A binder to this SnoaL-like domain-containing protein faces a mixed surface, where acidic side chains lie among phenylalanines and glycine-rich loops. Covering the nonpolar patches is attractive, but stripping water from the nearby carboxylates is costly unless they gain other partners. All structures and binding effects described here come from computation, not from experiment.

Target: MTRTDLHSDALPSTVRGFLAAGTVHDADTASSFLTADVVVVDQDETFRGRDEVHAFLRDAGSEFEYTTEQTGARRVDDDHWVVTLRLEGTFPGGVAELDYRFTLRAGLIAELVIANHEA

Starting antibody Fv: VH: EVQLVESGGGLVQPGGSLRLSCAASGFDIYFGIIHWVRQAPGKGLEWVASIAHYMSLYSYADSVKGRFTISADTSKNTAYLQMNSLRAEDTAVYYCARLVRVKDDNGSTYLLLRYWGQGTLVTVSS VL: DIQMTQSPSSLSASVGDRVTITCRASQSTDNPLAWYQQKPGKAPKLLIYSDDKLQSGVPSRFSGSRSGTDFTLTISSLQPEDFATYYCQQTDRSGILTFGQGTKVEIK

Numbering is sequential along each chain. Binder residues are labelled VH or VL, and all others belong to the target. Each round modifies the best design so far, called the working design.

## Round 1: VH 57 and 101

The binder with VH Leu57 to Val and VH Arg101 to Lys is predicted to outbind the starting design. In CDR-H2, VH Val57 trades contact with Phe91 and Ala96 for Pro92, which VH Ser50 now also meets. In CDR-H3, VH Lys101 keeps arginine's salt bridge to Glu65 and adds a hydrogen bond to the Ser62 backbone. Either replacement may be responsible, and both are kept.

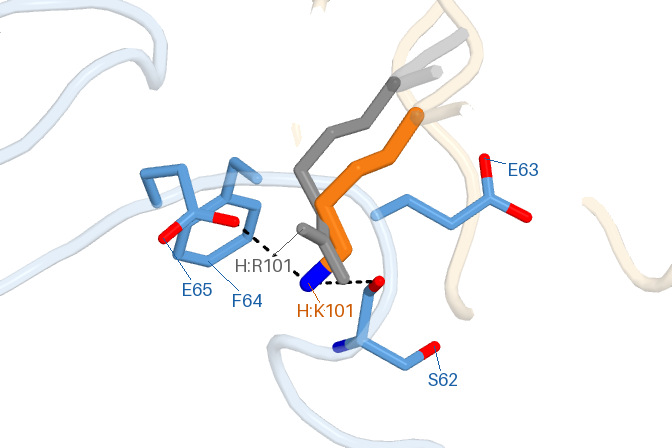
VH Arg101 to Lys beside Ser62, Glu63 and Glu65, with the old side chain gray, the new one orange and the target blue. Throughout, dashed lines are the polar contacts of just the one model drawn; the text follows the consensus of the predictions, so the two can differ.

## Round 2: VH 31 and 55

VH Phe31 to Tyr with VH Met55 to Leu seems, in the model, to favor complex formation. The CDR-H1 ring still covers Phe56, Asp59 and Ala60, at the end of a helix, while VH Leu55 inherits methionine's contacts with Phe64 and Phe91. VH Tyr54 newly reaches Asp42, but such similar contacts explain little of the gain. Both replacements are carried forward.

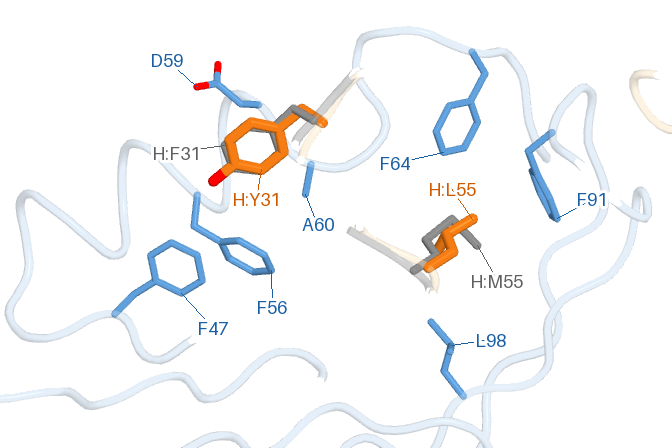
VH Phe31 to Tyr and VH Met55 to Leu among Phe56, Asp59, Ala60, Phe64 and Phe91.

## Round 3: VH 58 and VL 94

Combining VH Tyr58 to Gly with VL Ser94 to Val is predicted to reduce affinity. VL Val94, in CDR-L3, preserves a backbone hydrogen bond to Gly93 and adds packing against Gly93 and Gly94. VH 58 only grazes Pro92 either way, yet VH Ser56 loses its hydrogen bond to Gln43, perhaps because glycine loosens CDR-H2. Neither replacement is kept.

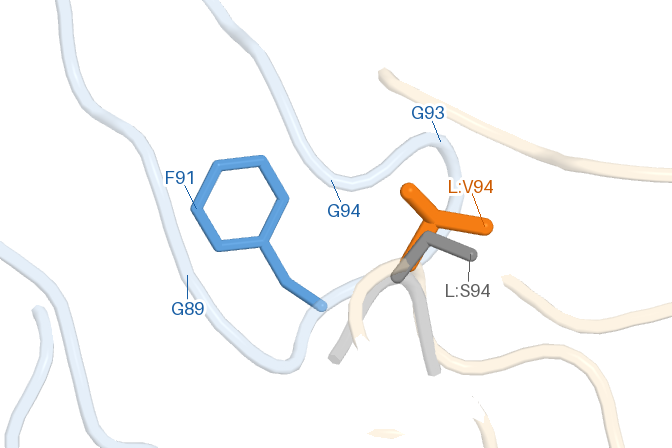
VL Ser94 to Val beside Gly93 and Gly94.

## Round 4: VH 31 and 55

VH Tyr31 to Val and VH Leu55 to His leave the predicted hold on the target far looser. No reliable pose emerges, so the new contacts are unknown. Plausibly, valine covers too little of the helix and histidine is too polar for Phe64 and Phe91. The working design stands.

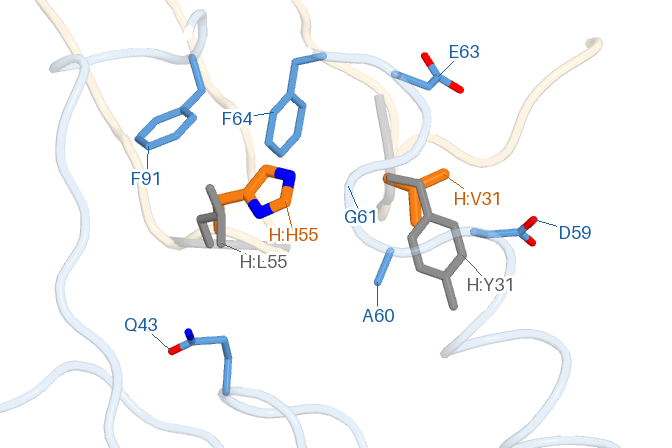
VH Tyr31 to Val and VH Leu55 to His, laid onto the earlier pose near Asp59, Ala60, Phe64 and Phe91.

## Round 5: VH 54 and 101

VH Tyr54 to Lys with VH Lys101 to Arg appears highly unfavorable to modelled binding and is discarded. The complex cannot be placed with confidence. Since arginine was accommodated at VH 101 initially, suspicion falls on VH Lys54, which puts a charge where a ring lay against Phe56, Ala60 and Phe64.

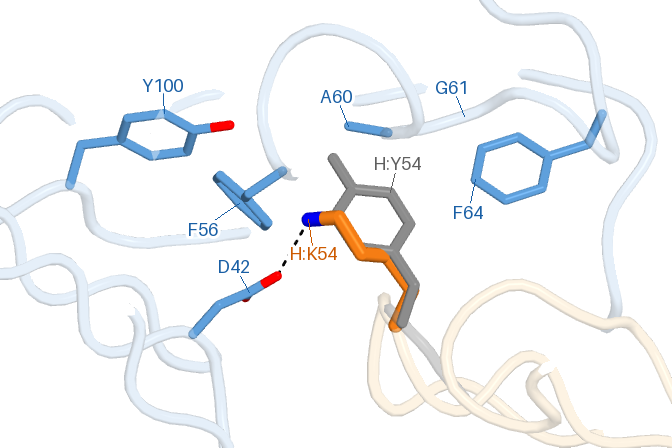
VH Tyr54 to Lys near Asp42, Phe56, Ala60 and Phe64.

## Round 6: VH 32 and 56

The binder is changed by VH Gly32 to Asp and VH Ser56 to Val, and severe impairment is predicted. Again the pose is uncertain. Aspartate could repel Glu63, which the glycine lay near, and valine cannot reproduce serine's side-chain hydrogen bonding beside Gln43. The pair is dropped.

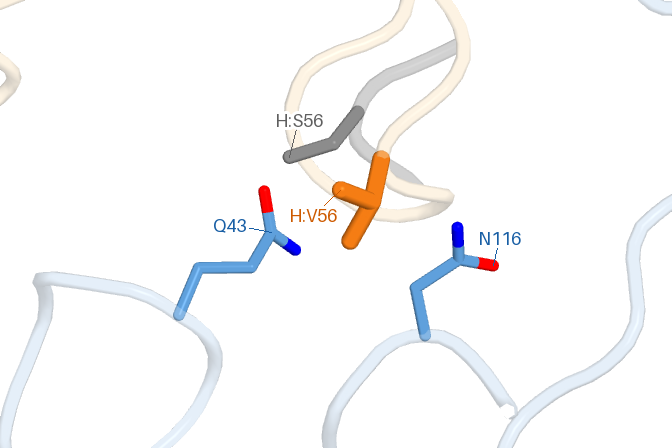
VH Ser56 to Val beside Gln43 and Asn116.

## Round 7: VH 33 and 109

With VH Ile33 to Val and VH Thr109 to Ser, the binder is expected to underperform the working design. Each side chain gives up one carbon. VH Val33 retains Phe64 and Pro92 but falls short of Phe91, while VH Ser109 still hydrogen-bonds to Glu65 but no longer packs against it. Thinner packing is the likely cost, and both original residues stay.

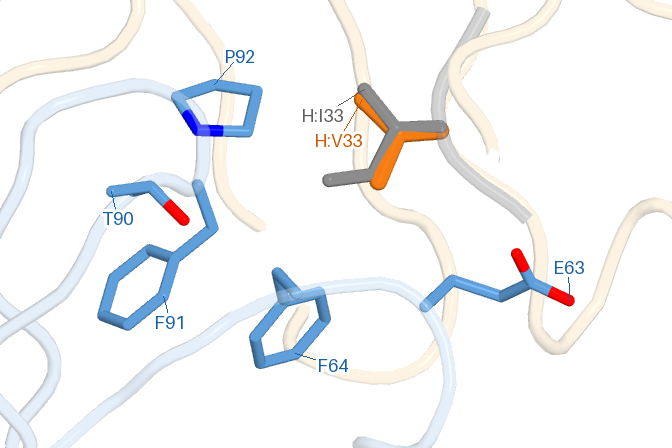
VH Ile33 to Val near Phe64, Phe91 and Pro92.

## Round 8: VH 31

VH Tyr31 to Ser strongly disfavors complex formation in the model. Serine loses Phe56 and only brushes Asp59, Ala60 and Glu63, while neighboring VH Tyr30 loses a hydrogen bond to the Asp42 backbone. This lone replacement suggests that a hydroxyl cannot stand in for the ring's broad surface. Tyrosine is retained.

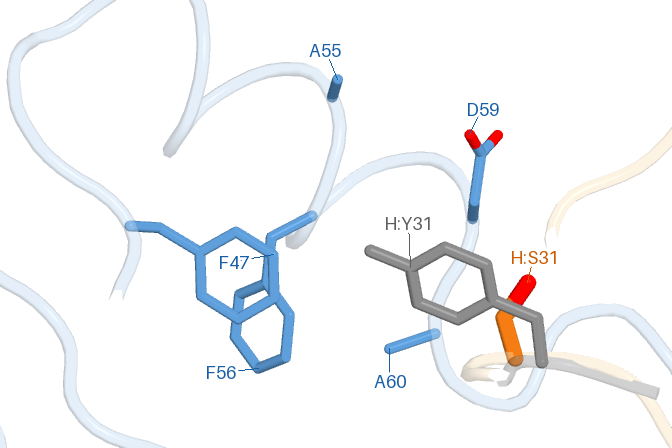
VH Tyr31 to Ser beside Phe56, Asp59 and Ala60.

## Round 9: VH 56

VH Ser56 to Gly is computed to enhance affinity. The hydrogen bond and packing with Gln43 disappear, but the backbone of VH Leu55 gains a hydrogen bond to Asn116. Glycine may let CDR-H2 settle closer to that strand, and the Gln43 bond appears dispensable. It joins the working design.

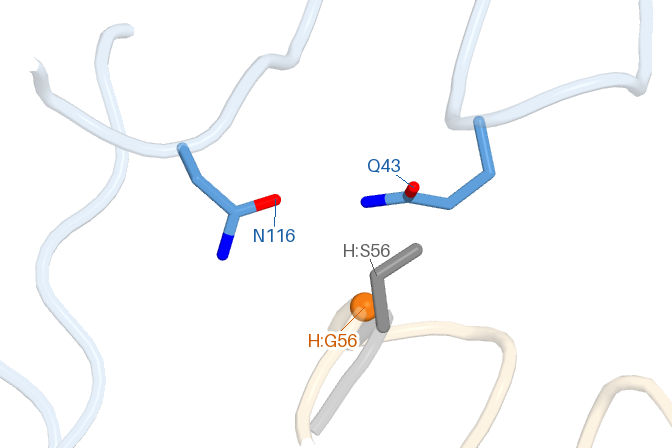
VH Ser56 to Gly beside Gln43 and Asn116.

## Round 10: VH 31 and 56

VH Tyr31 to Arg with VH Gly56 to Ser greatly loosens the predicted hold. VH Arg31 touches Asp59 and hydrogen-bonds to Ser62, but forms no salt bridge and abandons Phe56 and Ala60. VH Tyr30 also loses Phe56. VH Ser56 meets Gln43 and bonds to Asn116 through its backbone, but reverses the previous replacement, so the lost ring need not explain everything. Neither is adopted.

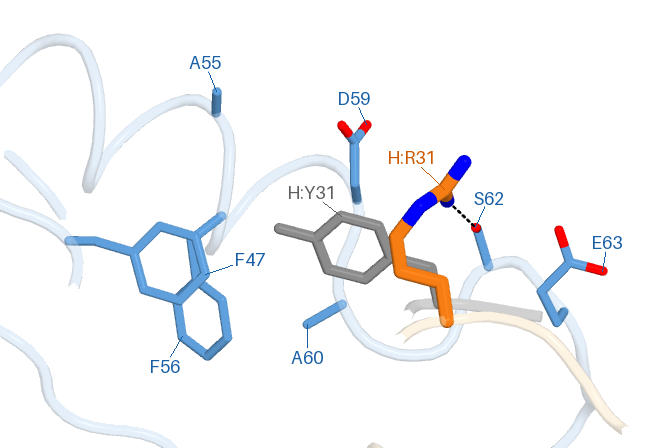
VH Tyr31 to Arg near Phe56, Asp59, Ala60 and Ser62.

## Round 11: VH 32 and 50

VH Gly32 to Pro with VH Ser50 to Gly seems largely inconsequential for predicted binding. Proline gains contact with Glu63, and VH Val57 shifts toward Phe91 and Ala96. However, VH 50, 52 and 57 all slacken against Pro92, and framework VH Asp73 approaches the like-charged Asp44. Gains and losses may cancel, and the working design is unchanged.

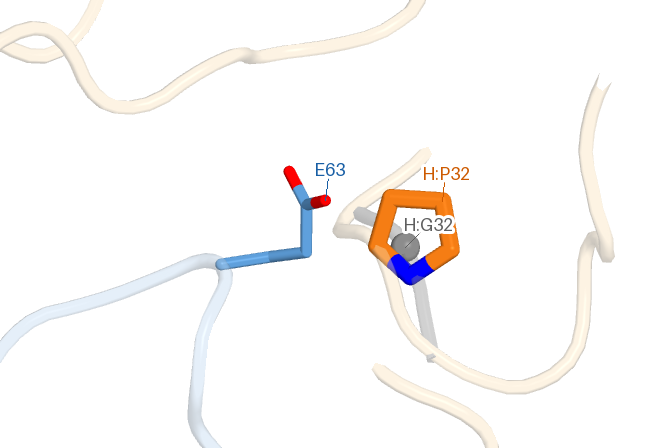
VH Gly32 to Pro beside Glu63.

## Round 12: VH 31 and 54

The replacements are VH Tyr31 to Val and VH Tyr54 to Asp, and the expected result is weaker binding. VH Asp54 hydrogen-bonds to the Gly61 backbone and keeps Phe64, while VH Val31 meets Asp59 and Glu63. Neither covers Phe56 or Ala60, and VH Arg98 loses its salt bridge to Glu63. The new polar contact apparently cannot repay these losses, and both tyrosines remain.

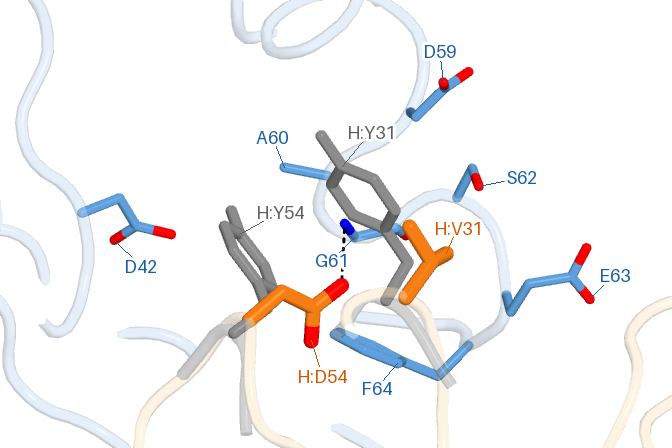
VH Tyr31 to Val and VH Tyr54 to Asp near Asp59, Gly61, Glu63 and Phe64.

## Round 13: VL 94

The binder with VL Ser94 to Arg is predicted roughly to match the working design. Arginine adds packing on Gly93 and Gly94 but finds no charged partner. The hydrogen bond to Gly93 persists with serine, valine and arginine, as befits a bond between backbones. Serine stays.

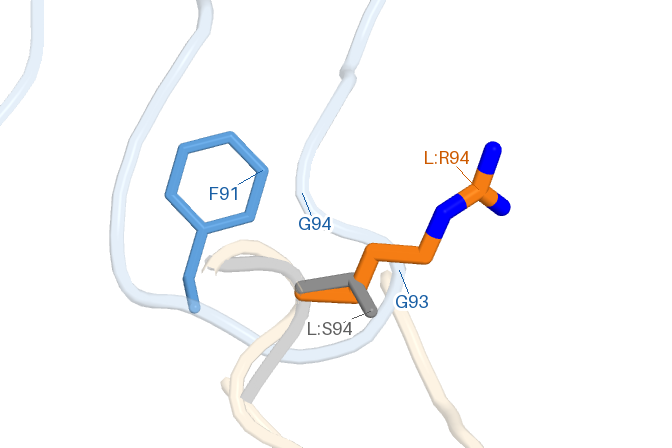
VL Ser94 to Arg beside Gly93 and Gly94.

## Round 14: VH 50 and 109

VH Ser50 to Thr with VH Thr109 to Ile markedly disfavors the modelled complex. VH Ile109 lies against Glu65 without a hydroxyl to bond to it. VH Thr50 still meets Pro92, but VH Ile33 loses both Phe91 and Pro92, perhaps displaced by the added methyl group. Either effect could dominate, and both replacements are set aside.

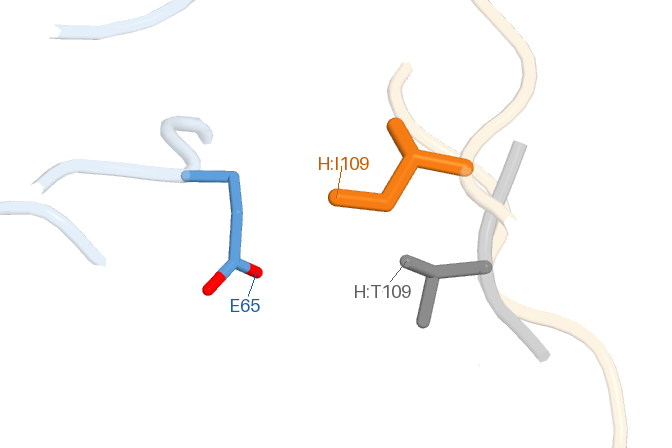
VH Thr109 to Ile beside Glu65, with the old binder laid onto the new pose.

## Round 15: VH 30 and 54

Together, VH Tyr30 to Lys and VH Tyr54 to Val raise predicted affinity. VH Lys30 exchanges a hydrogen bond to Asp42 for salt bridges to both Asp42 and Glu45, while still packing against Glu45, Phe47 and Phe56. VH Val54 gives up Phe56 but keeps Ala60 and Phe64, and VH Val57 gains Ala96. Charge pairing is a plausible cause, though neither replacement is tested alone. Both are kept.

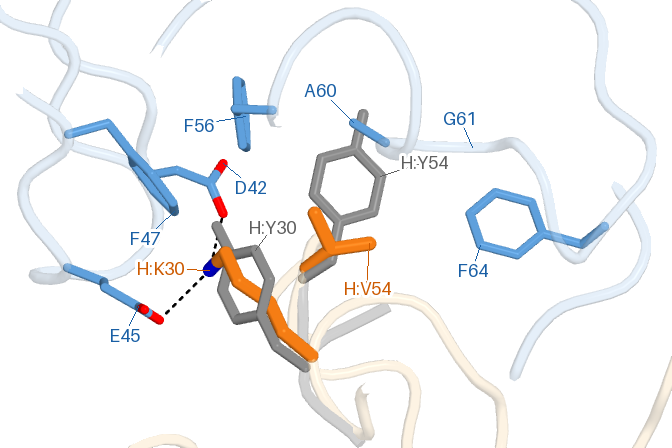
VH Tyr30 to Lys and VH Tyr54 to Val among Asp42, Glu45, Phe47, Phe56, Ala60 and Phe64.

The design from round 15 is the best overall, with a confidently modelled interface and far stronger predicted binding than the start. It carries VH Lys30, Tyr31, Val54, Leu55, Gly56, Val57 and Lys101, with VL unchanged.

Final design: VH: EVQLVESGGGLVQPGGSLRLSCAASGFDIKYGIIHWVRQAPGKGLEWVASIAHVLGVYSYADSVKGRFTISADTSKNTAYLQMNSLRAEDTAVYYCARLVKVKDDNGSTYLLLRYWGQGTLVTVSS VL: DIQMTQSPSSLSASVGDRVTITCRASQSTDNPLAWYQQKPGKAPKLLIYSDDKLQSGVPSRFSGSRSGTDFTLTISSLQPEDFATYYCQQTDRSGILTFGQGTKVEIK

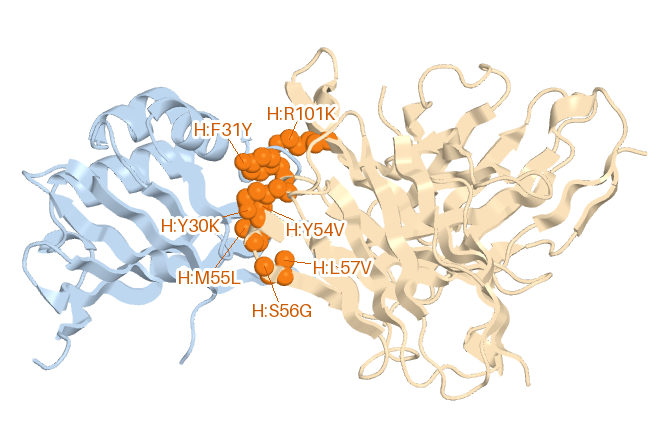
The final complex, with the target pale blue, the binder pale orange and side chains that differ from the start as orange spheres.

The predictions favor a nonpolar center bordered by partners for the target's acids. VH 31 needs an aromatic ring over Phe56 and Ala60, while VH Ile33, Val54, Leu55 and Val57 cover Phe64, Phe91 and Pro92 between them. Around these, VH Lys30 pairs with Asp42 and Glu45, VH Arg98 with Glu63, and VH Lys101 with Glu65, which also accepts a hydrogen bond from VH Thr109. Glycine is preferred at VH 56, whereas VL 94 contributes mainly through its backbone.

The same predictions argue against giving up the ring at VH 31. More tentatively, because these replacements come in pairs, they discourage charge at VH 54, histidine at VH 55, aspartate at VH 32, trimming VH 33 and removing the hydroxyl at VH 109. Although the site is acidic, positive charge appears useful only where it actually pairs with a carboxylate and leaves the nonpolar surface covered.